# Designing a minibinder for an EthD family reductase

The target is an EthD family reductase from Actinomycetota. Its binding site combines a helical surface with neighboring strands and a loop.

Target sequence: MYRVIVLYDEEPDTDSYAEHVEVCERVPNGVFRYGKVTGAPMGEPTHAYYAEWEFADKNAFDTAVRSDEFMATGKDAYKRGFPQPKVEFVELD

Starting binder, 94 residues: SLSSSERYARVAQAVADALRALELDAELAERIARELSGEGAEEALVEELSHYPERTILQIFAVGSFRLGDADDEETRIFGRVFERALEKSAARQ

Here is the predicted structure of the unmutated complex.
């Protein structure tokens, strides 16, 4: 199982993010989830907002991250003035 | 509308910005940002990016898509083509 993880250091504007979600949900093969980082067990959390796509396998992941729909998510985030995200690729055991 | 040279320069800048955001090869990012424009820029970007592993190229693509911003359709197409070609060339080196 594969995931694309998106982390923001600042919380995006709520109404703008709701519109952004529609763009993110167009990415093929994935289930998109998102929400606020609510805390950490010690000290302040290092990020304010979390998003992910979950993909069933490597082929679904490879297709999705090469897609025009995926590129559009980055462009949309920029146009909305969101902070620079950190993006990580995860393979779950 | 933008000239071809201006579009290639903007694509190169998005790649350079992505390299910096990922804390990859700062000297390459500076050279790309300063020197690459015009049609030769596509070939140079493909060559430079093809030396990274596939996973790294995909990360640069993901971050670069953000740095691409409100690029027009032609800039967007050039950006996508650079990454497709870089991925293909990287795979051939493996």

The starting binder lays its fourth helix across target Val65, Phe70, Met71 and Phe89, flanked by the positively charged target Arg66 and Lys75. The following loop and fifth helix add further contacts.

All structures and binding outcomes here come from computation, and none has been measured. Each variant is made from and compared with the template, the best design so far. Residues belong to the binder unless marked as the target's.

## Outside the contact surface

Problem: If the binder carried glutamate 23 to glycine, would its predicted binding get stronger?

Solution: No, it would stay about the same. This loop position makes no lasting contact with the target as either residue. The starting design remains the template.

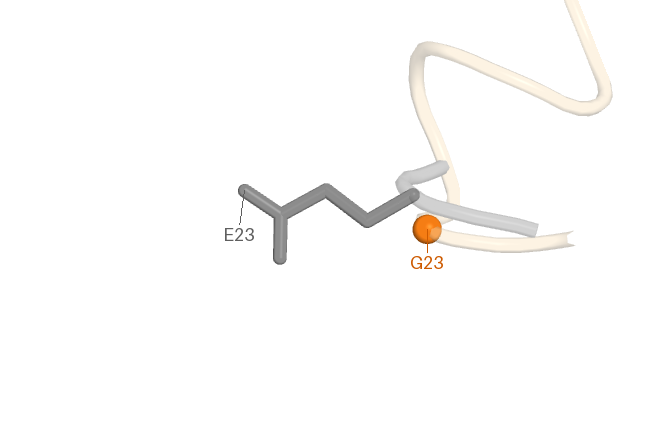
Glutamate 23 to glycine, with the old side chain gray and the new one orange; target residues, blue in close-ups, are too distant to appear. In every panel, a dashed line is a polar contact in that particular model; the text follows the consensus of the predictions, so the two can differ.

Problem: True or false: glutamate 27 to serine weakens predicted binding.

Solution: False; it barely shifts. Neither side chain at this second-helix position engages the target, and the mutation is not kept.

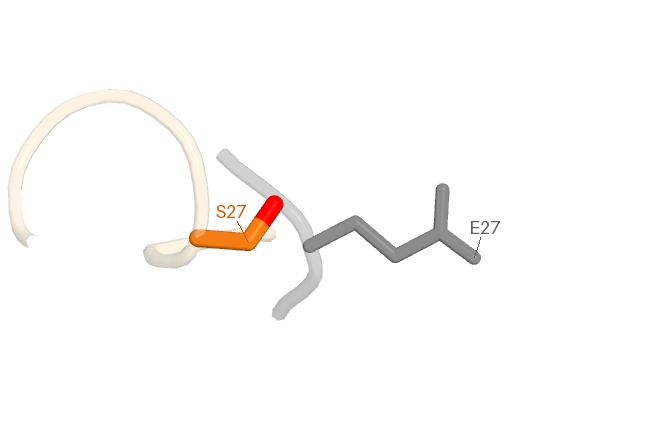
Glutamate 27 to serine, with the old binder overlaid on the new pose and no target residue nearby.

## The fourth helix and its flanking loops

Problem: Does alanine 62 to leucine leave predicted binding intact?

Solution: No, it impairs it. Ala62 rests against target Phe70, whereas the leucine variant cannot be reliably placed on the target. The larger side chain probably lacks room.

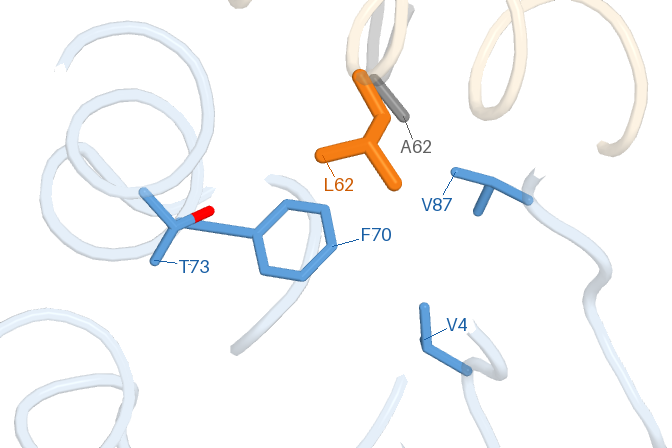
Alanine 62 to leucine, with target Val4, Phe70, Thr73 and Val87.

Problem: Would glutamate 54 to lysine, arginine 55 to aspartate and phenylalanine 61 to arginine together strengthen binding?

Solution: No, predicted binding weakens instead, and no dependable bound arrangement emerges. In the template, Glu54 forms a salt bridge with target Arg66, Arg55 grazes target Tyr2 and Phe89, and Phe61 lies against target Arg66, Phe70 and Met71. New positive charges near target Arg66 could repel it, though the individual effects are unknown.

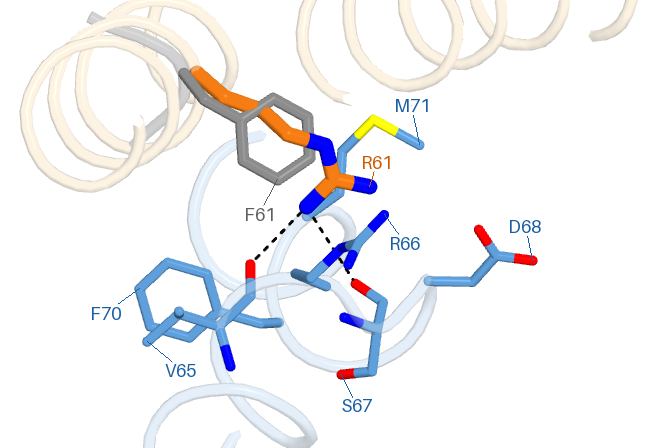
Phenylalanine 61 to arginine, with target Val65, Arg66, Phe70 and Met71.

Problem: True or false: combining glutamine 59 to phenylalanine, phenylalanine 61 to leucine and phenylalanine 79 to isoleucine makes a weaker binder.

Solution: True, it is predicted to be weaker, and its placement becomes uncertain. Gln59 normally touches target Phe89, while Phe61 and Phe79 both cover target Met71. All the replacements are hydrophobic, which suggests that shape matters here as well as greasiness.

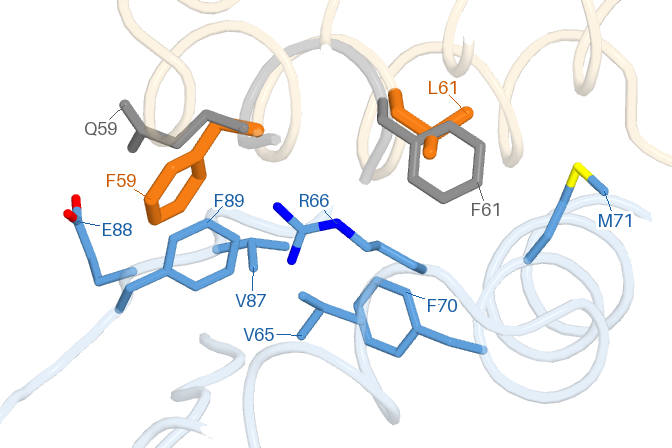
Glutamine 59 to phenylalanine and phenylalanine 61 to leucine, overlaid on the earlier pose beside target Arg66, Phe70, Met71 and Phe89.

Problem: Does glycine 69 to tyrosine leave binding intact?

Solution: No, it severely impairs predicted binding. Gly69 just brushes target Lys75, Tyr78 and Lys79, and with tyrosine the model finds no convincing complex. The loop may need glycine's small size or its unusual range of backbone angles.

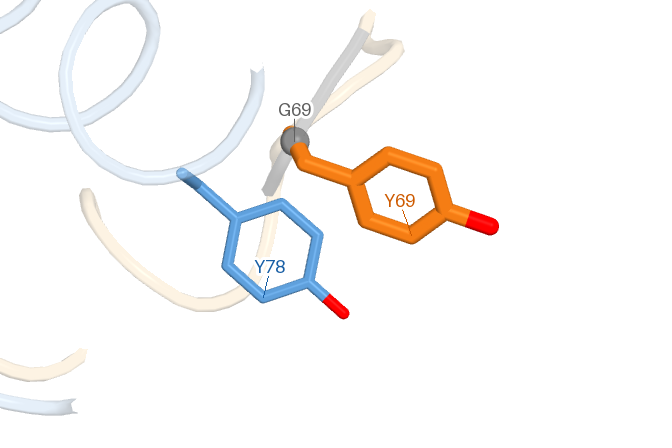
Glycine 69 to tyrosine, with target Tyr78.

Problem: If the binder carried proline 53 to serine, arginine 55 to isoleucine and arginine 67 to tyrosine, would binding get stronger?

Solution: Yes, it is expected to. Position 53 stays out of regular contact. Arg55 skims target Tyr2 and Phe89, while Ile55 skims target Phe61 and Phe89, an aromatic patch that may prefer an uncharged neighbor. Tyr67 hydrogen-bonds to target Gln84 as the arginine does, and also rests against it. No single mutation can be credited, and all three enter the template.

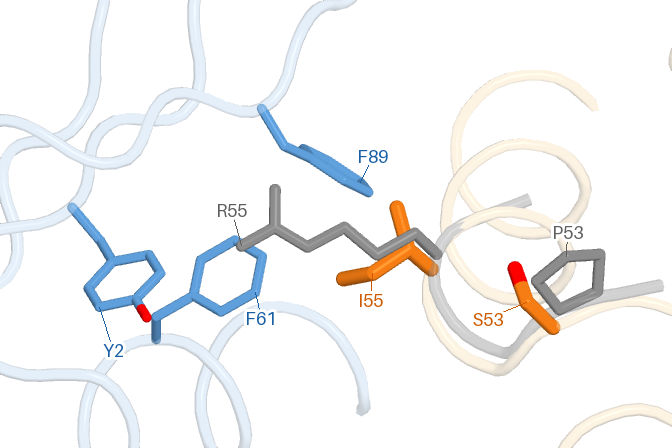
Arginine 55 to isoleucine and proline 53 to serine, with target Tyr2, Phe61 and Phe89.

Problem: True or false: aspartate 70 to arginine weakens binding.

Solution: True, modelled binding weakens. Asp70 only lightly touches target Tyr78 and Lys79, whereas Arg70 presses against both and hydrogen-bonds to that lysine's backbone. Placing a positive charge beside a lysine may cost more than these contacts return.

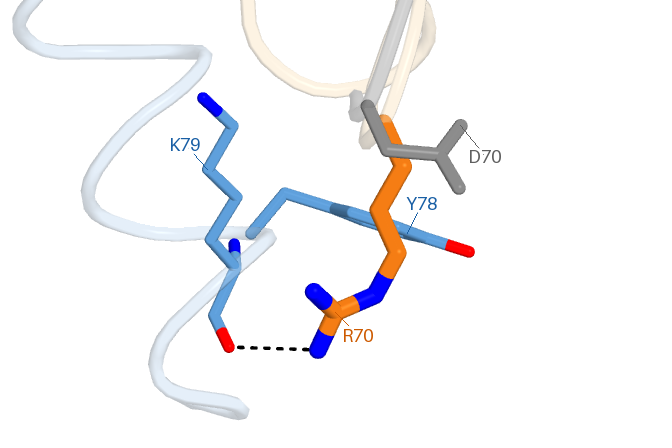
Aspartate 70 to arginine, with target Tyr78 and Lys79.

Problem: Does alanine 71 to aspartate preserve binding?

Solution: No, predicted binding falls sharply. The backbone hydrogen bond from Ala71 to target Lys75 gives way to a salt bridge with target Lys79, and Phe61 gains contact with target Val65. The new charge pair may draw the loop out of a more favorable position.

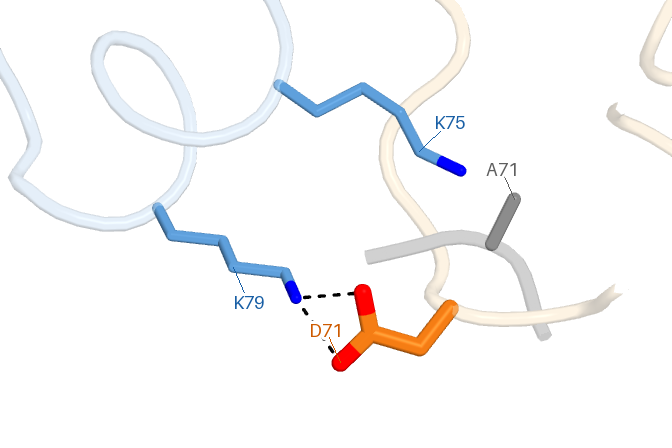
Alanine 71 to aspartate, with target Lys75 and Lys79.

## The fourth and fifth helices

Problem: Would phenylalanine 66 to tyrosine, tyrosine 67 to arginine and threonine 76 to valine together strengthen binding?

Solution: No, computed binding weakens instead. Tyr66 keeps the ring's contacts around target Tyr78 and Pro85 and adds hydrogen bonds to the backbone of target Phe82 and Gln84. However, Arg67 retains only the hydrogen bond to target Gln84, and Val76 touches target Lys75 without threonine's hydrogen bond, although the Gly69 backbone gains one. The losses may outweigh the gains.

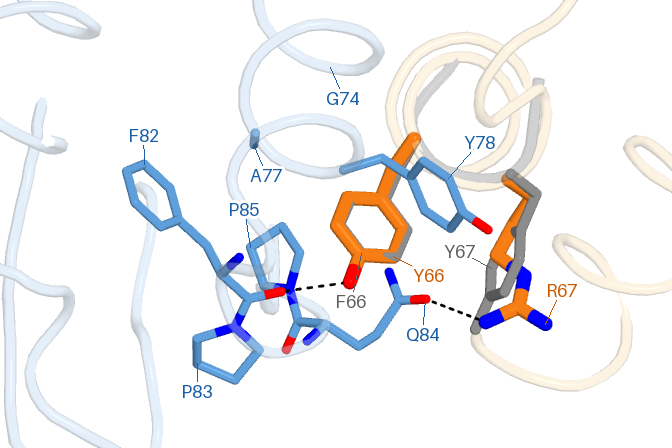
Phenylalanine 66 to tyrosine and tyrosine 67 to arginine, with target Tyr78, Phe82, Gln84 and Pro85.

Problem: True or false: phenylalanine 61 to aspartate, phenylalanine 66 to tryptophan and leucine 87 to phenylalanine together weaken binding.

Solution: True, predicted binding becomes far weaker, with no trustworthy placement. In the template, Phe61 and Leu87 lean on target Arg66, Phe61 also covers target Met71, and Phe66 nestles among target Ala77, Tyr78, Gln84 and Pro85. Aspartate removes hydrophobic surface, and the bulkier replacements may crowd their neighbors.

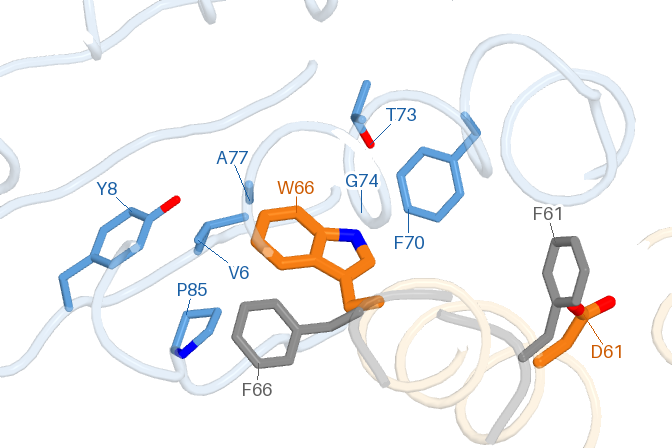
Phenylalanine 66 to tryptophan and phenylalanine 61 to aspartate, with target Tyr8, Phe70, Ala77 and Pro85.

Problem: Does serine 90 to histidine leave predicted binding intact?

Solution: Yes, and it improves it. Neither residue at this fifth-helix position touches the target consistently, so contacts do not explain the gain. His90 joins the template.

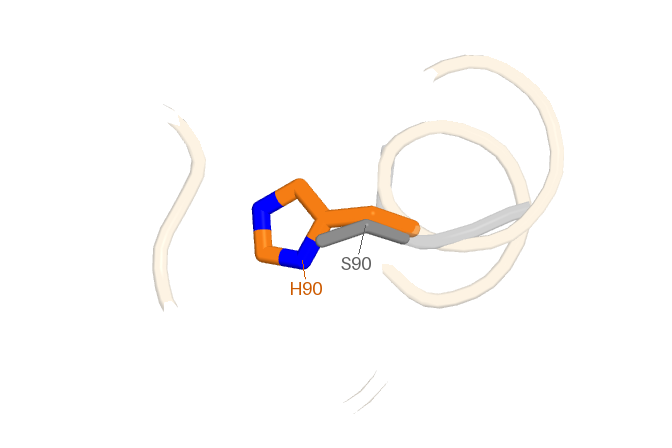
Serine 90 to histidine, with no target residue close enough to show.

Problem: If the binder carried phenylalanine 61 to tyrosine, serine 65 to leucine and glycine 80 to tryptophan, would binding get stronger?

Solution: No, it is predicted to weaken greatly. Tyr61 trades target Arg66 for target Phe70, Leu65 also reaches that ring, and Trp80 meets target Arg66 and Met71, where glycine hardly touches the methionine. Ile55 and Ala62 gain contacts too, but positions 65, 68 and 71 all lose hold of target Lys75. Added bulk around target Met71 plausibly pries the loop away.

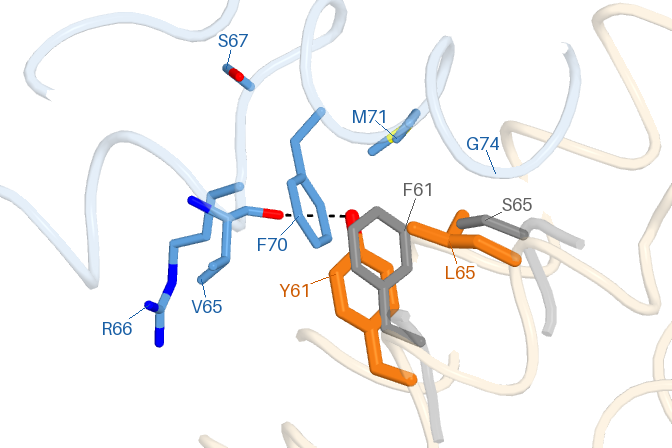
Phenylalanine 61 to tyrosine and serine 65 to leucine, with target Arg66, Phe70, Met71 and Gly74.

## The interface and its supporting scaffold

Problem: True or false: aspartate 17 to serine makes a weaker binder.

Solution: False, it is predicted to bind more strongly. This first-helix position has no persistent target contact before or after, so the interface offers no explanation. Ser17 is carried forward.

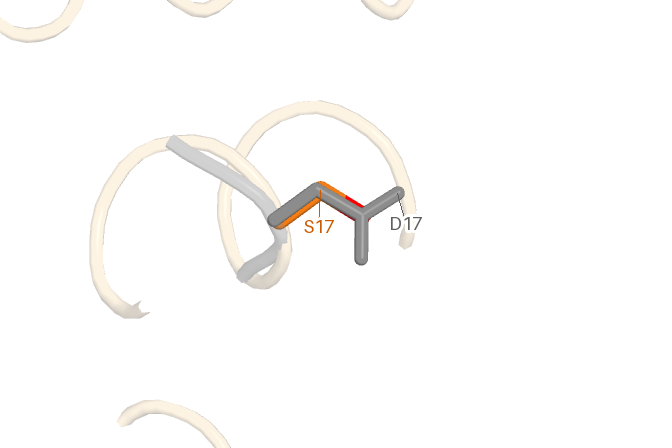
Aspartate 17 to serine, with no target residue in range.

Problem: Do leucine 28 to proline, alanine 71 to phenylalanine and lysine 89 to arginine together leave binding intact?

Solution: No, they impair modelled binding. Positions 28 and 89 remain off the interface. Phe71 merely grazes target Lys75, without alanine's backbone hydrogen bond. Phe61 also leaves target Phe70, while Ala62 reaches target Phe89. The losses may contribute, but this variant cannot assign blame.

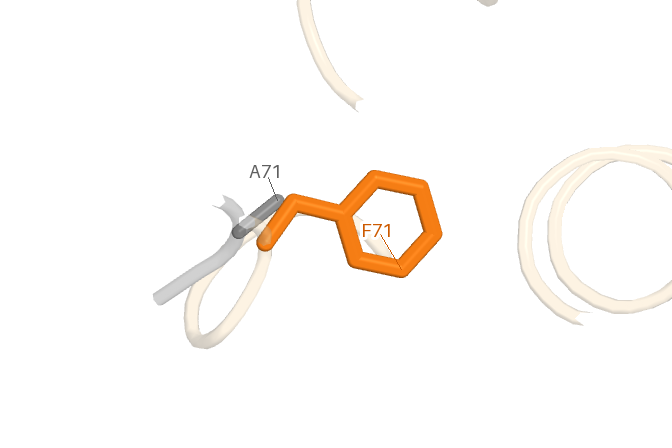
Alanine 71 to phenylalanine, with no target residue near enough to draw.

Problem: Would glutamate 6 to serine strengthen binding?

Solution: No, predicted binding stays about the same. Neither residue engages the target from this spot in the first helix, and the template keeps Glu6.

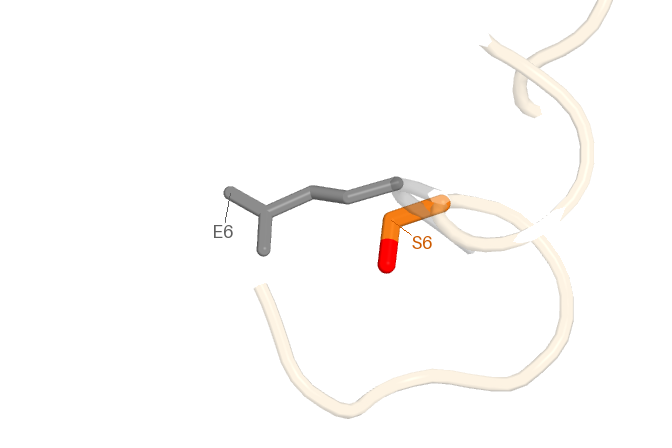
Glutamate 6 to serine, with no target residue nearby.

Problem: True or false: alanine 71 to phenylalanine alone weakens binding.

Solution: True, computed binding weakens. The backbone hydrogen bond to target Lys75 survives, but the ring adds no packing, and Phe61 loses contact with target Arg66 and Phe70. A change in the loop may alter how the fourth helix sits.

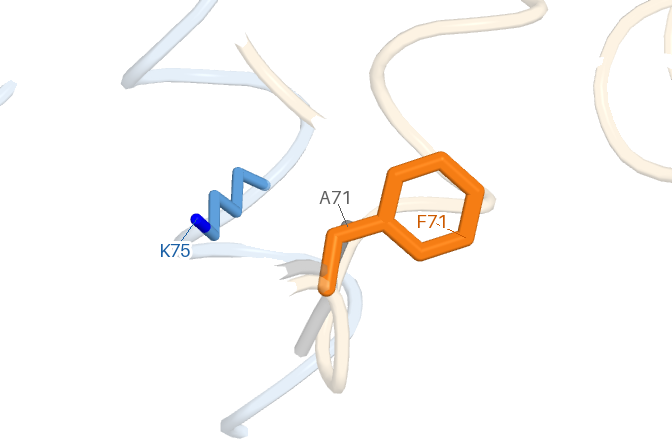
Alanine 71 to phenylalanine, with target Lys75.

Problem: Do glutamate 54 to alanine, phenylalanine 61 to isoleucine and phenylalanine 66 to proline together preserve binding?

Solution: No, predicted binding suffers badly, and the bound geometry is unresolved. Removing Glu54 relieves a like-charge encounter with target Asp62 but sacrifices the salt bridge to target Arg66. Also gone are the Phe61 ring over target Val65, Arg66, Phe70 and Met71, and the Phe66 ring beside target Tyr78 and Pro85. Proline may additionally distort the helix.

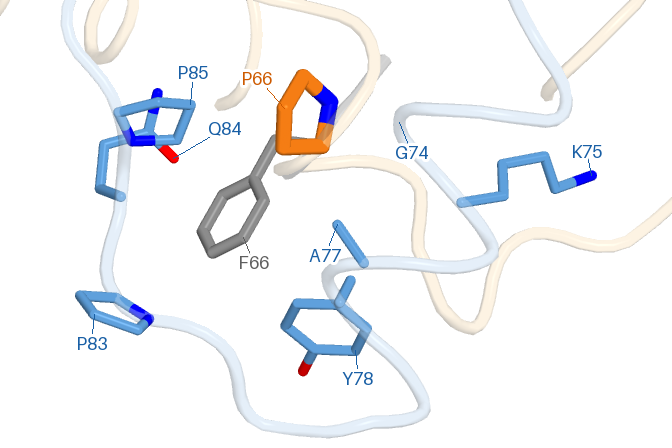
Phenylalanine 66 to proline, with target Ala77, Tyr78, Gln84 and Pro85.

Problem: If the binder carried leucine 28 to proline, alanine 71 to phenylalanine and phenylalanine 83 to methionine, would binding get stronger?

Solution: Yes, predicted binding strengthens, and all three enter the template. Positions 28 and 83 make no lasting target contact, and Phe71 keeps the backbone hydrogen bond to target Lys75. Elsewhere, Glu54 switches its salt bridge from target Arg66 to target Lys58, and Ile55 settles against target Tyr2 and Phe61. Leu58 releases target Phe89, and binder Phe61 releases target Phe70.

Phe71 is unfavorable alone and alongside Pro28 and Arg89, so Met83 may help by repacking the binder, although no variant isolates it.

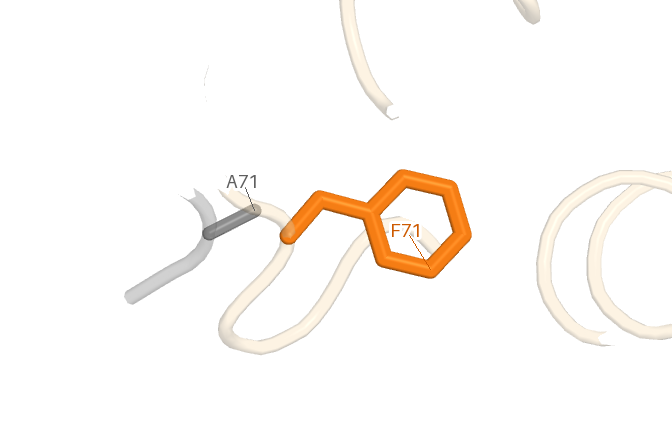
Alanine 71 to phenylalanine, with no target residue within drawing distance.

## The whole interface

This last variant is the best overall and is predicted to bind far better than the start, with a confidently modelled interface. It carries Ser17, Pro28, Ser53, Ile55, Tyr67, Phe71, Met83 and His90.

Final sequence: SLSSSERYARVAQAVASALRALELDAEPAERIARELSGEGAEEALVEELSHYSEITILQIFAVGSFYLGDFDDEETRIFGRVMERALEKHAARQ

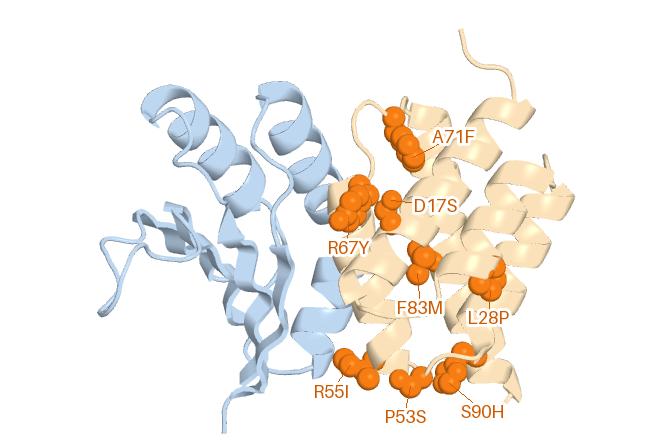
The final complex, with the target pale blue, the binder pale orange and side chains that differ from the start as orange spheres.

The predictions favor a largely hydrophobic face on the fourth helix: Ile55 against target Tyr2 and Phe61, Leu58 on target Val65, Phe66 among target Trp53, Phe70 and Pro85, and Tyr67 on target Gln84. Binder Phe61 and Phe79 supply rings over target Met71. Support for these choices comes from modelled contacts and combined mutations.

Around that face, the predictions favor acidic Glu54 and Glu84 opposite target Lys58 and Arg66, and hydrogen bonds to target Lys75 from Thr76 and the backbone at position 71. They prefer small residues at binder positions 62 and 69, and possibly 65 and 80. They disfavor arginine at 70, aspartate at 71, phenylalanine at 71 on its own, and every tested combination that replaces binder Phe61 or Phe66.